Biochemist: The target is a Roadblock/LAMTOR2 domain-containing protein from unclassified Candidatus Bathyarchaeota.

Target sequence: MEECGVVKAGELREVLNSIRDEVPGIRALAVISYDGFVIESFMPSSVDEDLMAAMGSSVLSIAERMGLDLRLGNFELGIVAGSDGYLLLTRAGREAILMVLVNKEVKLGVALYSVKRAAVKVAKALEGVSVEELIASRWAEMA

Starting minibinder: MSIEEIIKDLVEMFLPDASEEEQQKAIKILKKVANKGGKEKIFAFFNAAKSKSPAIRKSAGKLFSLIILALMKKQ

The two are predicted to dock like this:
């Protein structure tokens, strides 16, 4: 029964891999918990996944506070637009955030459409899955 | 504050009912994680522990226990 988490991790990894293949110009992908722990990622070696997850969680925390105070409802989507790229953060089910870093050359509308579709796939892959067990499994692989 | 002090604080905070021996084992394991390039993983728990949200702190405690258990089973 403990092996169910490992099988689900492989399914999520396959989903992220397919997203990366479908959307040219993706530089990095991460699925994180709301409190900033990495569930799964595809990162170039130049990017620290744990640091990215921590930054994403901080953005989410601020966005959720603003949403509460301004009565926007639950967090759904955030965009950090820089001179050299976009970071998209989107809710993926009840427990996860999908973070996608894309090149500036990707049209924002295309990126948004693709990322929203991707979030649905991630949410489905996480249905009935213990996110805590997936995170714990990643730590155990490191040890 | 050093990574070693952070680890000790986390173990005391999230494993308060563990024996002194169990706490020392957890500290030792987490030092190995930090030395193998896992410092940012430790910092994620430090940030969660400082959250003003009780729900985040409780979730972090549950996760911390699962991680320690998983790491000890690997030894």
């Amino acid at each position: 029964m403990e092996e169910c988490g490992v099988v689900k991790a492989g399914e999520l990894r396959e989903v992220l891999n397919s997203i990366r293949d479908e959307v040219p110009g993706i530089r990095a992908l991460a699925v994180i918990s709301y409190d900033g722990f990495v569930i799964e990622s595809f990162m170039p070696s130049s990017v620290d996944e744990d640091l990215m997850a921590a930054m994403g969680s901080s953005v989410l925390s601020i966005a959720e506070r603003m949403g509460l105070d301004l009565r926007l409802g639950n967090f759904e989507l955030g965009i950090v637009a820089g001179s050299d790229g976009y970071l998209l953060l989107t809710r993926a089910g009840r427990e996860a955030i999908l973070m996608v870093l894309v090149n500036k050359e990707v049209k924002l509308g295309v990126a948004l459409y693709s990322v929203k579709r991707a979030a649905v796939k991630v949410a489905k892959a996480l249905e009935g899955v213990s996110v805590e067990e997936l995170i714990a499994s990643r730590w155990a692989e490191m040890a | 504050m050093s990574i070693e002090e952070i680890i000790k604080d986390l173990v005391e905070m999230f494993l308060p009912d563990a024996s002194e021996e169990e706490q020392q084992k957890a500290i030792k394991i987490l030092k190995k994680v930090a030395n193998k390039g896992g410092k940012e993983k430790i910092f994620a728990f430090f940030n969660a522990a400082k959250s003003k949200s009780p729900a985040i702190r409780k979730s972090a405690g549950k996760l911390f226990s699962l991680i320690i258990l998983a790491l000890m089973k690997k030894q």

Structural biologist: All structures and binding effects here are a model's predictions, presumably reasonable but not measured.

Biochemist: Does the p.Lys41Leu/p.Ala70Val mutant show enhanced affinity over the starting binder?

Structural biologist: No, predicted affinity is greatly diminished. The binder's Lys41, in helix 3, forms salt bridges with target Glu49 and Asp50 and rests against Trp139 and Met142. Leucine cannot pair with those acids. Valine adds bulk where Ala70 grazes target Ala136 and Ala140. The mutant has no reliable pose, and either mutation could be responsible.

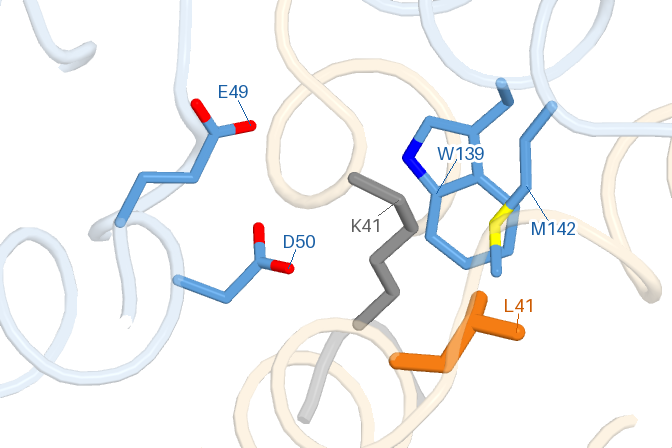
The p.Lys41Leu mutation laid onto the earlier pose, with the old side chain gray, the new one orange, and target Glu49, Asp50, Trp139 and Met142 blue. The close-ups each come from a single predicted structure, whose polar contacts are dashed; the text counts only contacts that most of the models share.

Biochemist: Say we put p.Phe45Pro/p.Ile67Val into the binder. Gain, loss, or no real change?

Structural biologist: A large predicted loss. Phe45 sits against the target's Phe37 and Trp139, while Ile67, in helix 4, meets Ala136 and Trp139. Both replacements shrink this hydrophobic surface, and proline probably distorts helix 3. No convincing complex emerges.

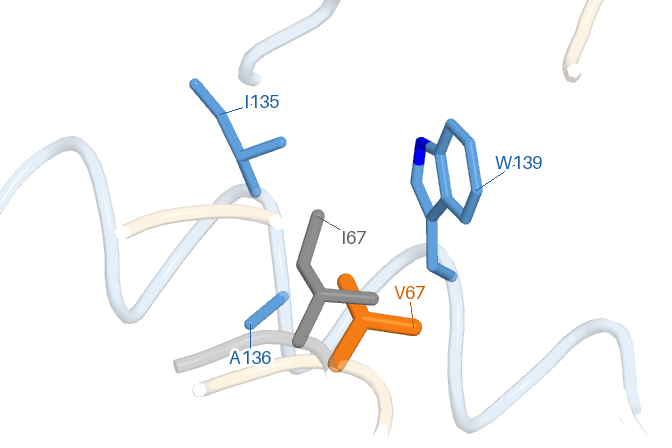
The p.Ile67Val mutation beside target Ile135, Ala136 and Trp139.

Biochemist: Is p.Lys41Asn/p.Phe45Val a favourable change?

Structural biologist: No, it is predicted to be very unfavourable, with no dependable pose. Asparagine lacks the charge for the target's Glu49 and Asp50, and valine may be too short to span its Phe37 and Trp139.

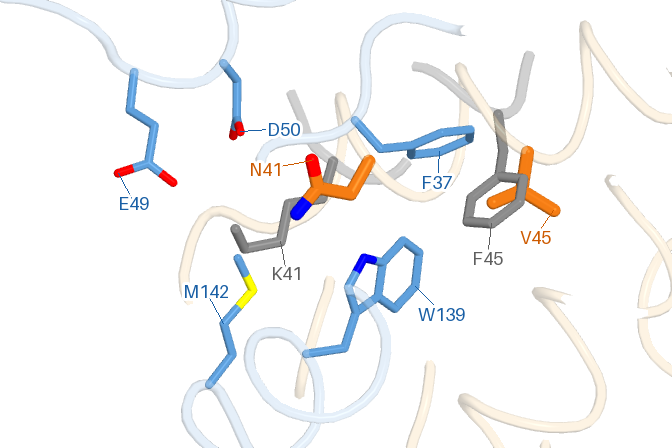
The p.Lys41Asn/p.Phe45Val mutations with target Phe37, Glu49, Asp50 and Trp139.

Biochemist: Would dropping p.Glu40Arg/p.Lys41Phe from the panel mean missing a better binder?

Structural biologist: No, modelled binding declines steeply. Glu40 lies near the target's like-charged Asp48, so arginine looks sensible, but phenylalanine forfeits the salt bridges of Lys41. The pose is too uncertain to show what either does. The starting binder remains the baseline.

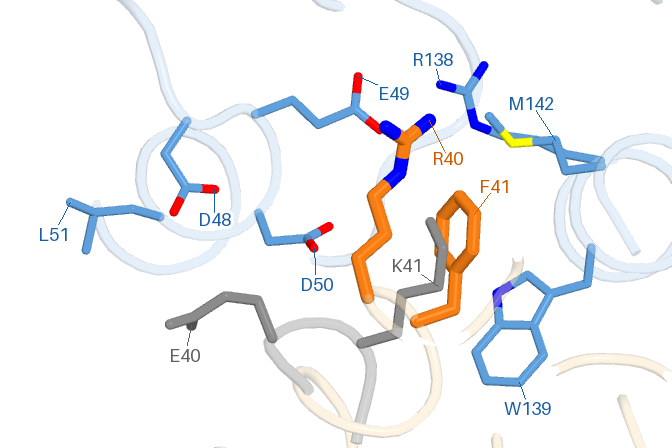
The p.Glu40Arg/p.Lys41Phe mutations near target Asp48, Glu49, Asp50 and Trp139.

Biochemist: Would p.Lys41Arg/p.Ala44His disrupt binding?

Structural biologist: No, it enhances predicted binding. Arg41 keeps both salt bridges and the contacts with target Trp139 and Met142, although it approaches the target's positive Arg138. Ala44 meets only target Phe37, whereas His44 also reaches Asp35, Gly36 and Ala54 and hydrogen bonds to the Asp35 backbone. That wider fit may help, though the two contributions cannot be separated. This becomes the baseline.

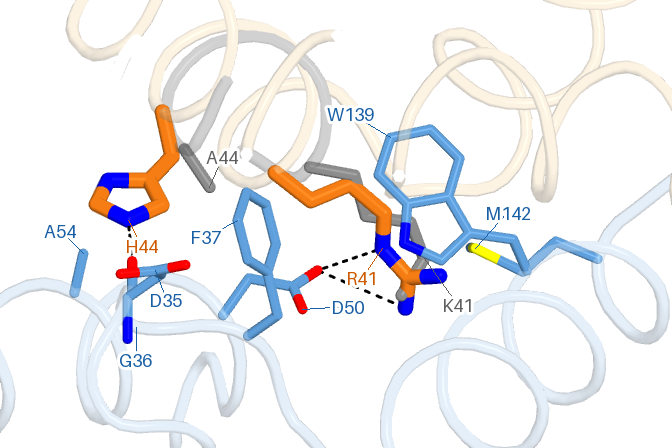
The p.Lys41Arg/p.Ala44His mutations with target Asp35, Gly36, Phe37, Asp50 and Trp139.

Biochemist: Which direction does binding move with p.Phe43Lys/p.Ser59Arg?

Structural biologist: Upward, in the prediction. Ser59, in helix 4, only brushes target Asp35, while the longer, positive arginine forms salt bridges with Asp35 and Glu132. Neither residue at position 43 makes lasting target contact, so Arg59 is the likelier contributor, though an indirect effect of Lys43 is possible. Both join the baseline.

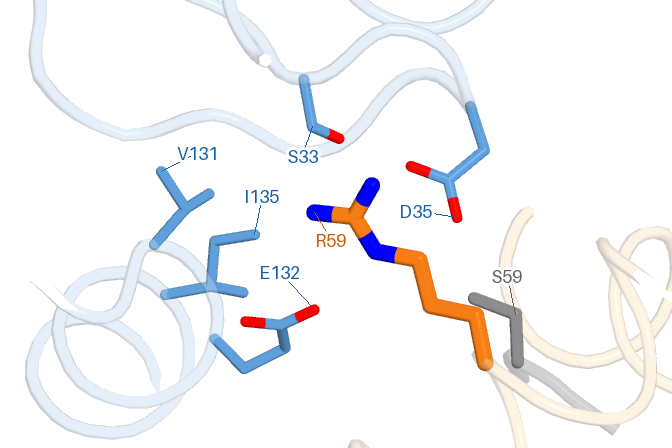
The p.Ser59Arg mutation beside target Asp35, Glu132 and Ile135.

Biochemist: Does p.Leu30Tyr/p.Leu63Lys enhance affinity over that baseline?

Structural biologist: No, computed affinity is much diminished. Tyr30, in helix 2, still touches target Trp139. Lys63 keeps leucine's contacts with target Phe37, Glu132 and Ile135 and gains a salt bridge to Asp35, but Arg59 loses its bridge to Glu132. A charge beside Phe37 and Ile135 may cost more than the new pairing returns.

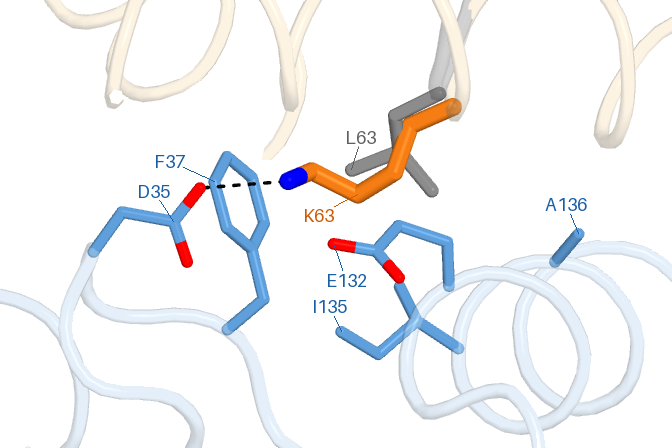
The p.Leu63Lys mutation among target Asp35, Phe37, Glu132 and Ile135.

Biochemist: Suppose we introduce p.Gly38Glu/p.Leu71Met. Gain, loss, or no real change?

Structural biologist: A heavy predicted loss. Gly38 barely reaches target Met142, and glutamate there brings negative charge near Asp50. Met71 touches target Ala140 as well as Ala143, but the binder's Leu30 and Ile42 lose Trp139, and Val33 loses Met142. Repulsion and looser packing could both contribute.

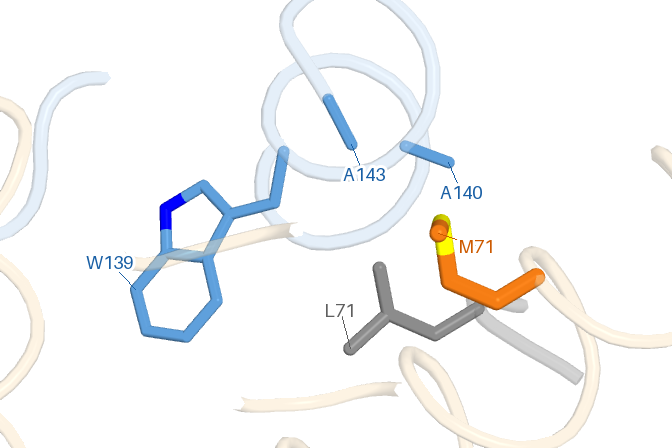
The p.Leu71Met mutation near target Trp139, Ala140 and Ala143.

Biochemist: Would p.His44Asn/p.Phe45Trp be favourable?

Structural biologist: No, strongly unfavourable in the model. Asn44 hydrogen bonds to the backbone of target Gly36 and Asp50 but gives up histidine's packing, including against Phe37 and Ala54. Trp45 retains target Phe37 and Trp139, yet Leu30 loses Trp139, perhaps because the larger ring crowds that spot.

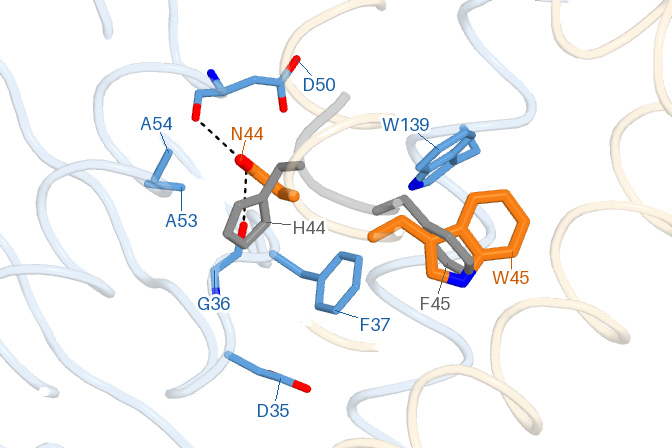
The p.His44Asn/p.Phe45Trp mutations with target Gly36, Phe37, Asp50 and Trp139.

Biochemist: If I leave out p.Arg41His/p.Arg59Phe, do I miss a better binder?

Structural biologist: No, predicted binding falls sharply. His41 hydrogen bonds to target Asp50, and Phe59 lies against Asp35, Phe37, Glu132 and Ile135, but the salt bridges of both arginines disappear. The backbone hydrogen bond from His44 also shifts from target Asp35 to Gly36. The added packing apparently cannot make up for those changes.

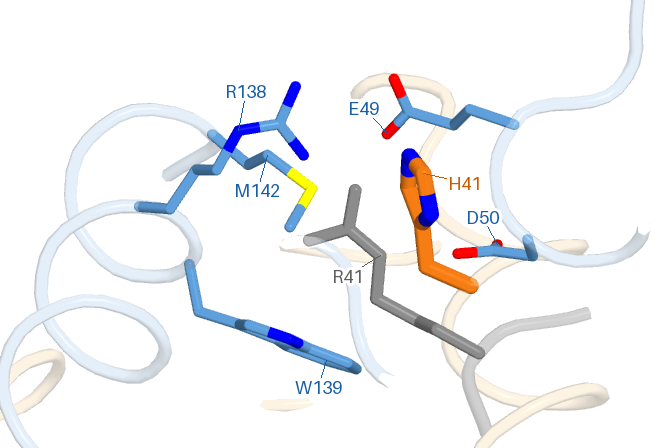
The p.Arg41His mutation beside target Glu49, Asp50, Trp139 and Met142.

Biochemist: Does p.Leu30Lys/p.Ile67Asn disrupt binding?

Structural biologist: Yes, severely, according to the prediction, which yields no trustworthy pose. Leu30 and Ile67 both cover the target's Trp139. Charged or polar replacements probably suit that large ring poorly and may also weaken the binder's own core.

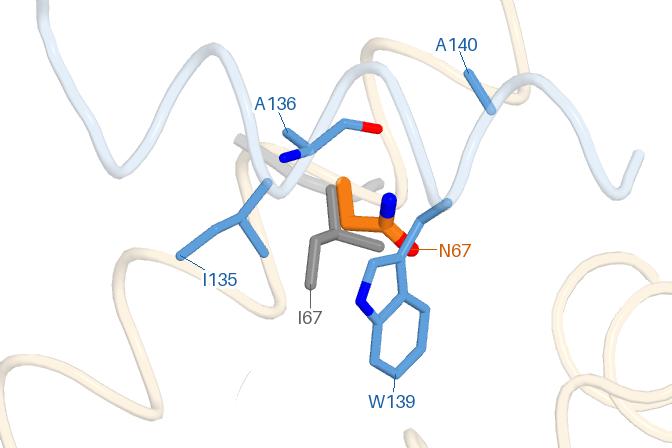
The p.Ile67Asn mutation laid onto the earlier pose, near target Ala136 and Trp139.

Biochemist: Which way does binding go with p.Leu71Val/p.Lys74Trp?

Structural biologist: Downward, as modelled. Val71 keeps target Ala143 and adds Ala140. However, Lys74, near the end of helix 4, hydrogen bonds to the Ala140 backbone, and tryptophan makes no lasting contact there. Losing that attachment may explain the decline.

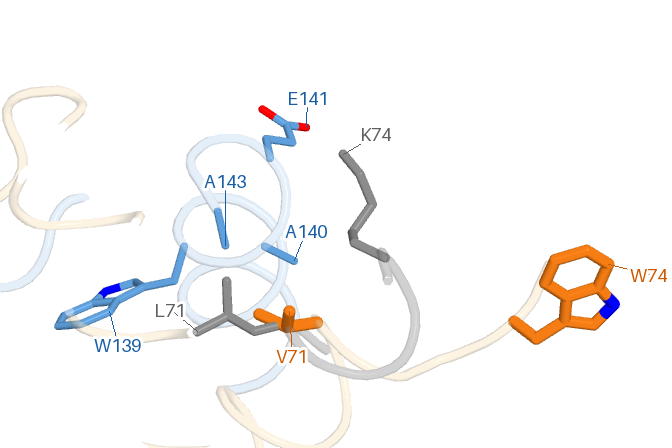
The p.Leu71Val/p.Lys74Trp mutations near target Ala140 and Ala143.

Biochemist: Does the p.Ile67Lys/p.Lys74Trp mutant have enhanced affinity?

Structural biologist: No, predicted affinity drops a long way, and the pose is unresolved. The previous mutant also carries Trp74 and suffers less, which casts suspicion on Lys67. It would put a charge against the target's nonpolar Ala136 and Trp139.

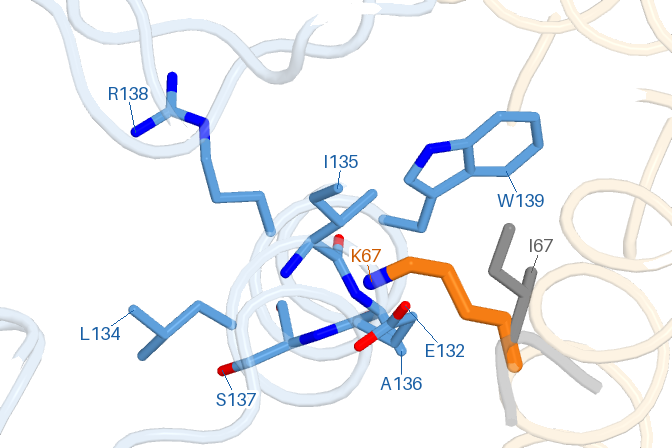
The p.Ile67Lys mutation laid onto the earlier pose, near target Ile135, Ala136 and Trp139.

Biochemist: Say we engineer in p.Phe45Leu/p.Ile56Lys. Gain, loss, or no real change?

Structural biologist: A predicted gain. Leu45 keeps both target Phe37 and Trp139, so an aromatic ring seems unnecessary here, and leucine suits a helix well. Unlike Ile56, Lys56 reaches target Asp35, adding positive charge nearby without a salt bridge. Arg59 loses its bridge to Glu132, so the contacts only partly explain the gain. The pair enters the baseline.

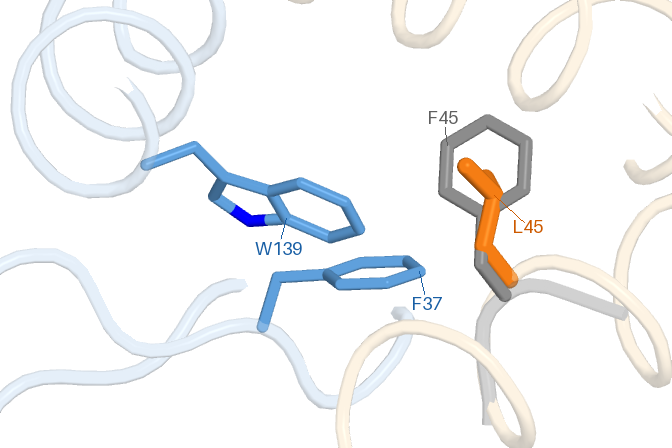
The p.Phe45Leu mutation beside target Phe37 and Trp139.

Biochemist: Is p.Leu63Ile/p.Lys74Phe favourable?

Structural biologist: No, the model finds it very unfavourable. Ile63 meets the same target residues as leucine, Phe37, Glu132 and Ile135, while Phe74 hardly reaches Ala140. The binder's Ile29 and Ala70 lose contacts, but Arg59 gains salt bridges. Isoleucine's different branching might matter, though the contacts don't account for so large a decline.

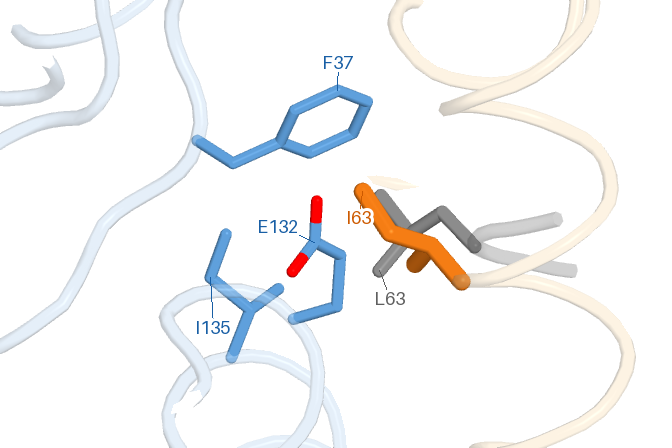
The p.Leu63Ile mutation among target Phe37, Glu132 and Ile135.

Biochemist: Would skipping p.Ile67Trp/p.Leu71Phe cost us a better binder?

Structural biologist: No, expected binding is far weaker. Trp67 keeps target Trp139 but loses Ala136, and Phe71 trades Ala140 for Ala143. Meanwhile Arg41 loses its bridge to target Glu49, and Ile42 leaves Trp139. The two bulky rings may push the helices out of their close fit.

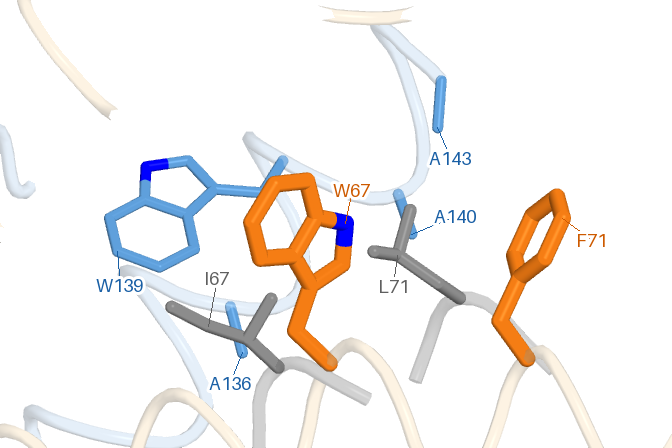
The p.Ile67Trp/p.Leu71Phe mutations near target Ala136, Trp139, Ala140 and Ala143.

Biochemist: Would p.Glu40Lys/p.Leu66Ala disrupt binding?

Structural biologist: No, predicted binding looks undisturbed. Lys40 turns the like-charge encounter with target Asp48 into a salt bridge, while Ala66 keeps Glu132 but loses leucine's contact with Glu133. The effects may cancel, or both may be small. The baseline stays as it is.

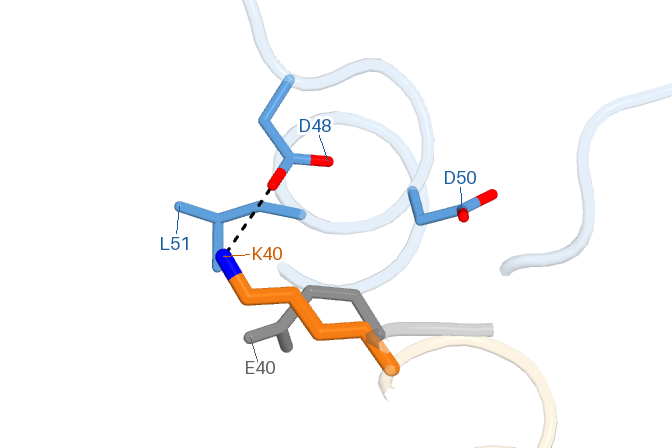
The p.Glu40Lys mutation beside target Asp48, Asp50 and Leu51.

Biochemist: In which direction does p.Ile29Tyr/p.Arg41Val move binding?

Structural biologist: Downward, by prediction. Tyr29 loses isoleucine's contact with target Ala143. Val41 lies against target Phe37, Asp50 and Trp139 but gives up Met142 and both salt bridges. The complex still forms in the model, so a positive charge at 41 seems helpful rather than indispensable.

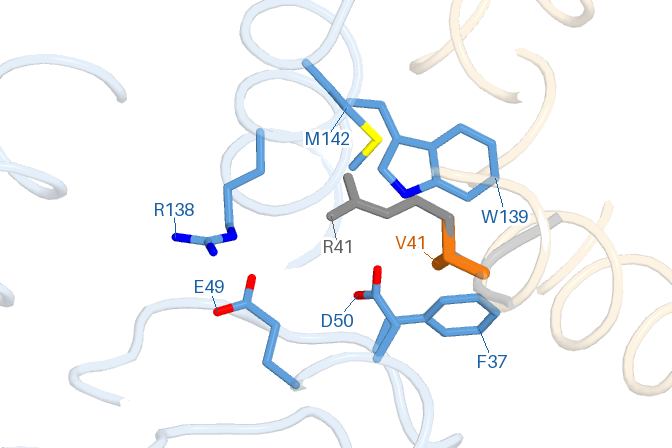
The p.Arg41Val mutation with target Phe37, Glu49, Asp50 and Trp139.

Biochemist: Which design comes out best overall?

Structural biologist: The baseline carrying p.Lys41Arg/p.Phe43Lys/p.Ala44His/p.Phe45Leu/p.Ile56Lys/p.Ser59Arg. It is predicted to bind far better than the starting binder, and its interface is modelled with confidence.

Final sequence: MSIEEIIKDLVEMFLPDASEEEQQKAIKILKKVANKGGKERIKHLFNAAKSKSPAKRKRAGKLFSLIILALMKKQ

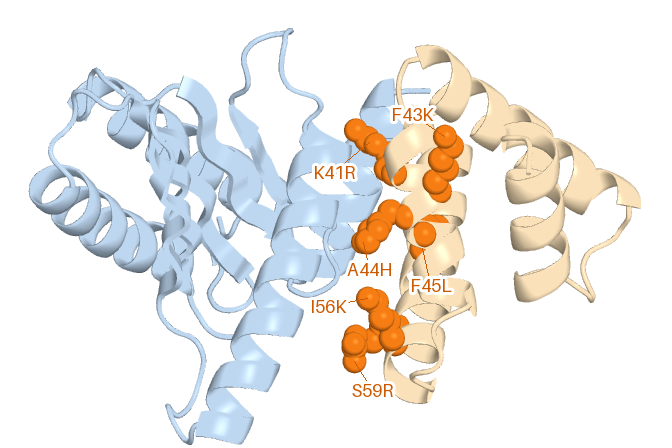
The whole final complex, with the target pale blue, the binder pale orange, and side chains that differ from the start as orange spheres.

Biochemist: What does this target want from a binder?

Structural biologist: The predictions favour a hydrophobic centre flanked by positive charges, although every mutant changes two positions, so individual preferences are inferences. Medium-sized aliphatic side chains at binder positions 30, 42, 45, 63 and 67 cover the target's Phe37, Ile135, Ala136 and Trp139. Arg41 pairs with target Glu49 and Asp50, Arg59 pairs with Asp35, and Lys56 sits alongside that same acid. His44 combines packing with a hydrogen bond to the Asp35 backbone, while Leu71 and Lys74 rest against target Ala140.

The predictions argue against removing the positive charge at binder position 41, placing polar or charged residues at 63 or 67, or adding an acid at 38. They also disfavour proline, valine or tryptophan at 45, and aromatic rings at 67, 71 or 74. A new salt bridge does not by itself ensure a predicted gain, and the favoured designs add polar contacts while keeping the target's Phe37 and Trp139 covered.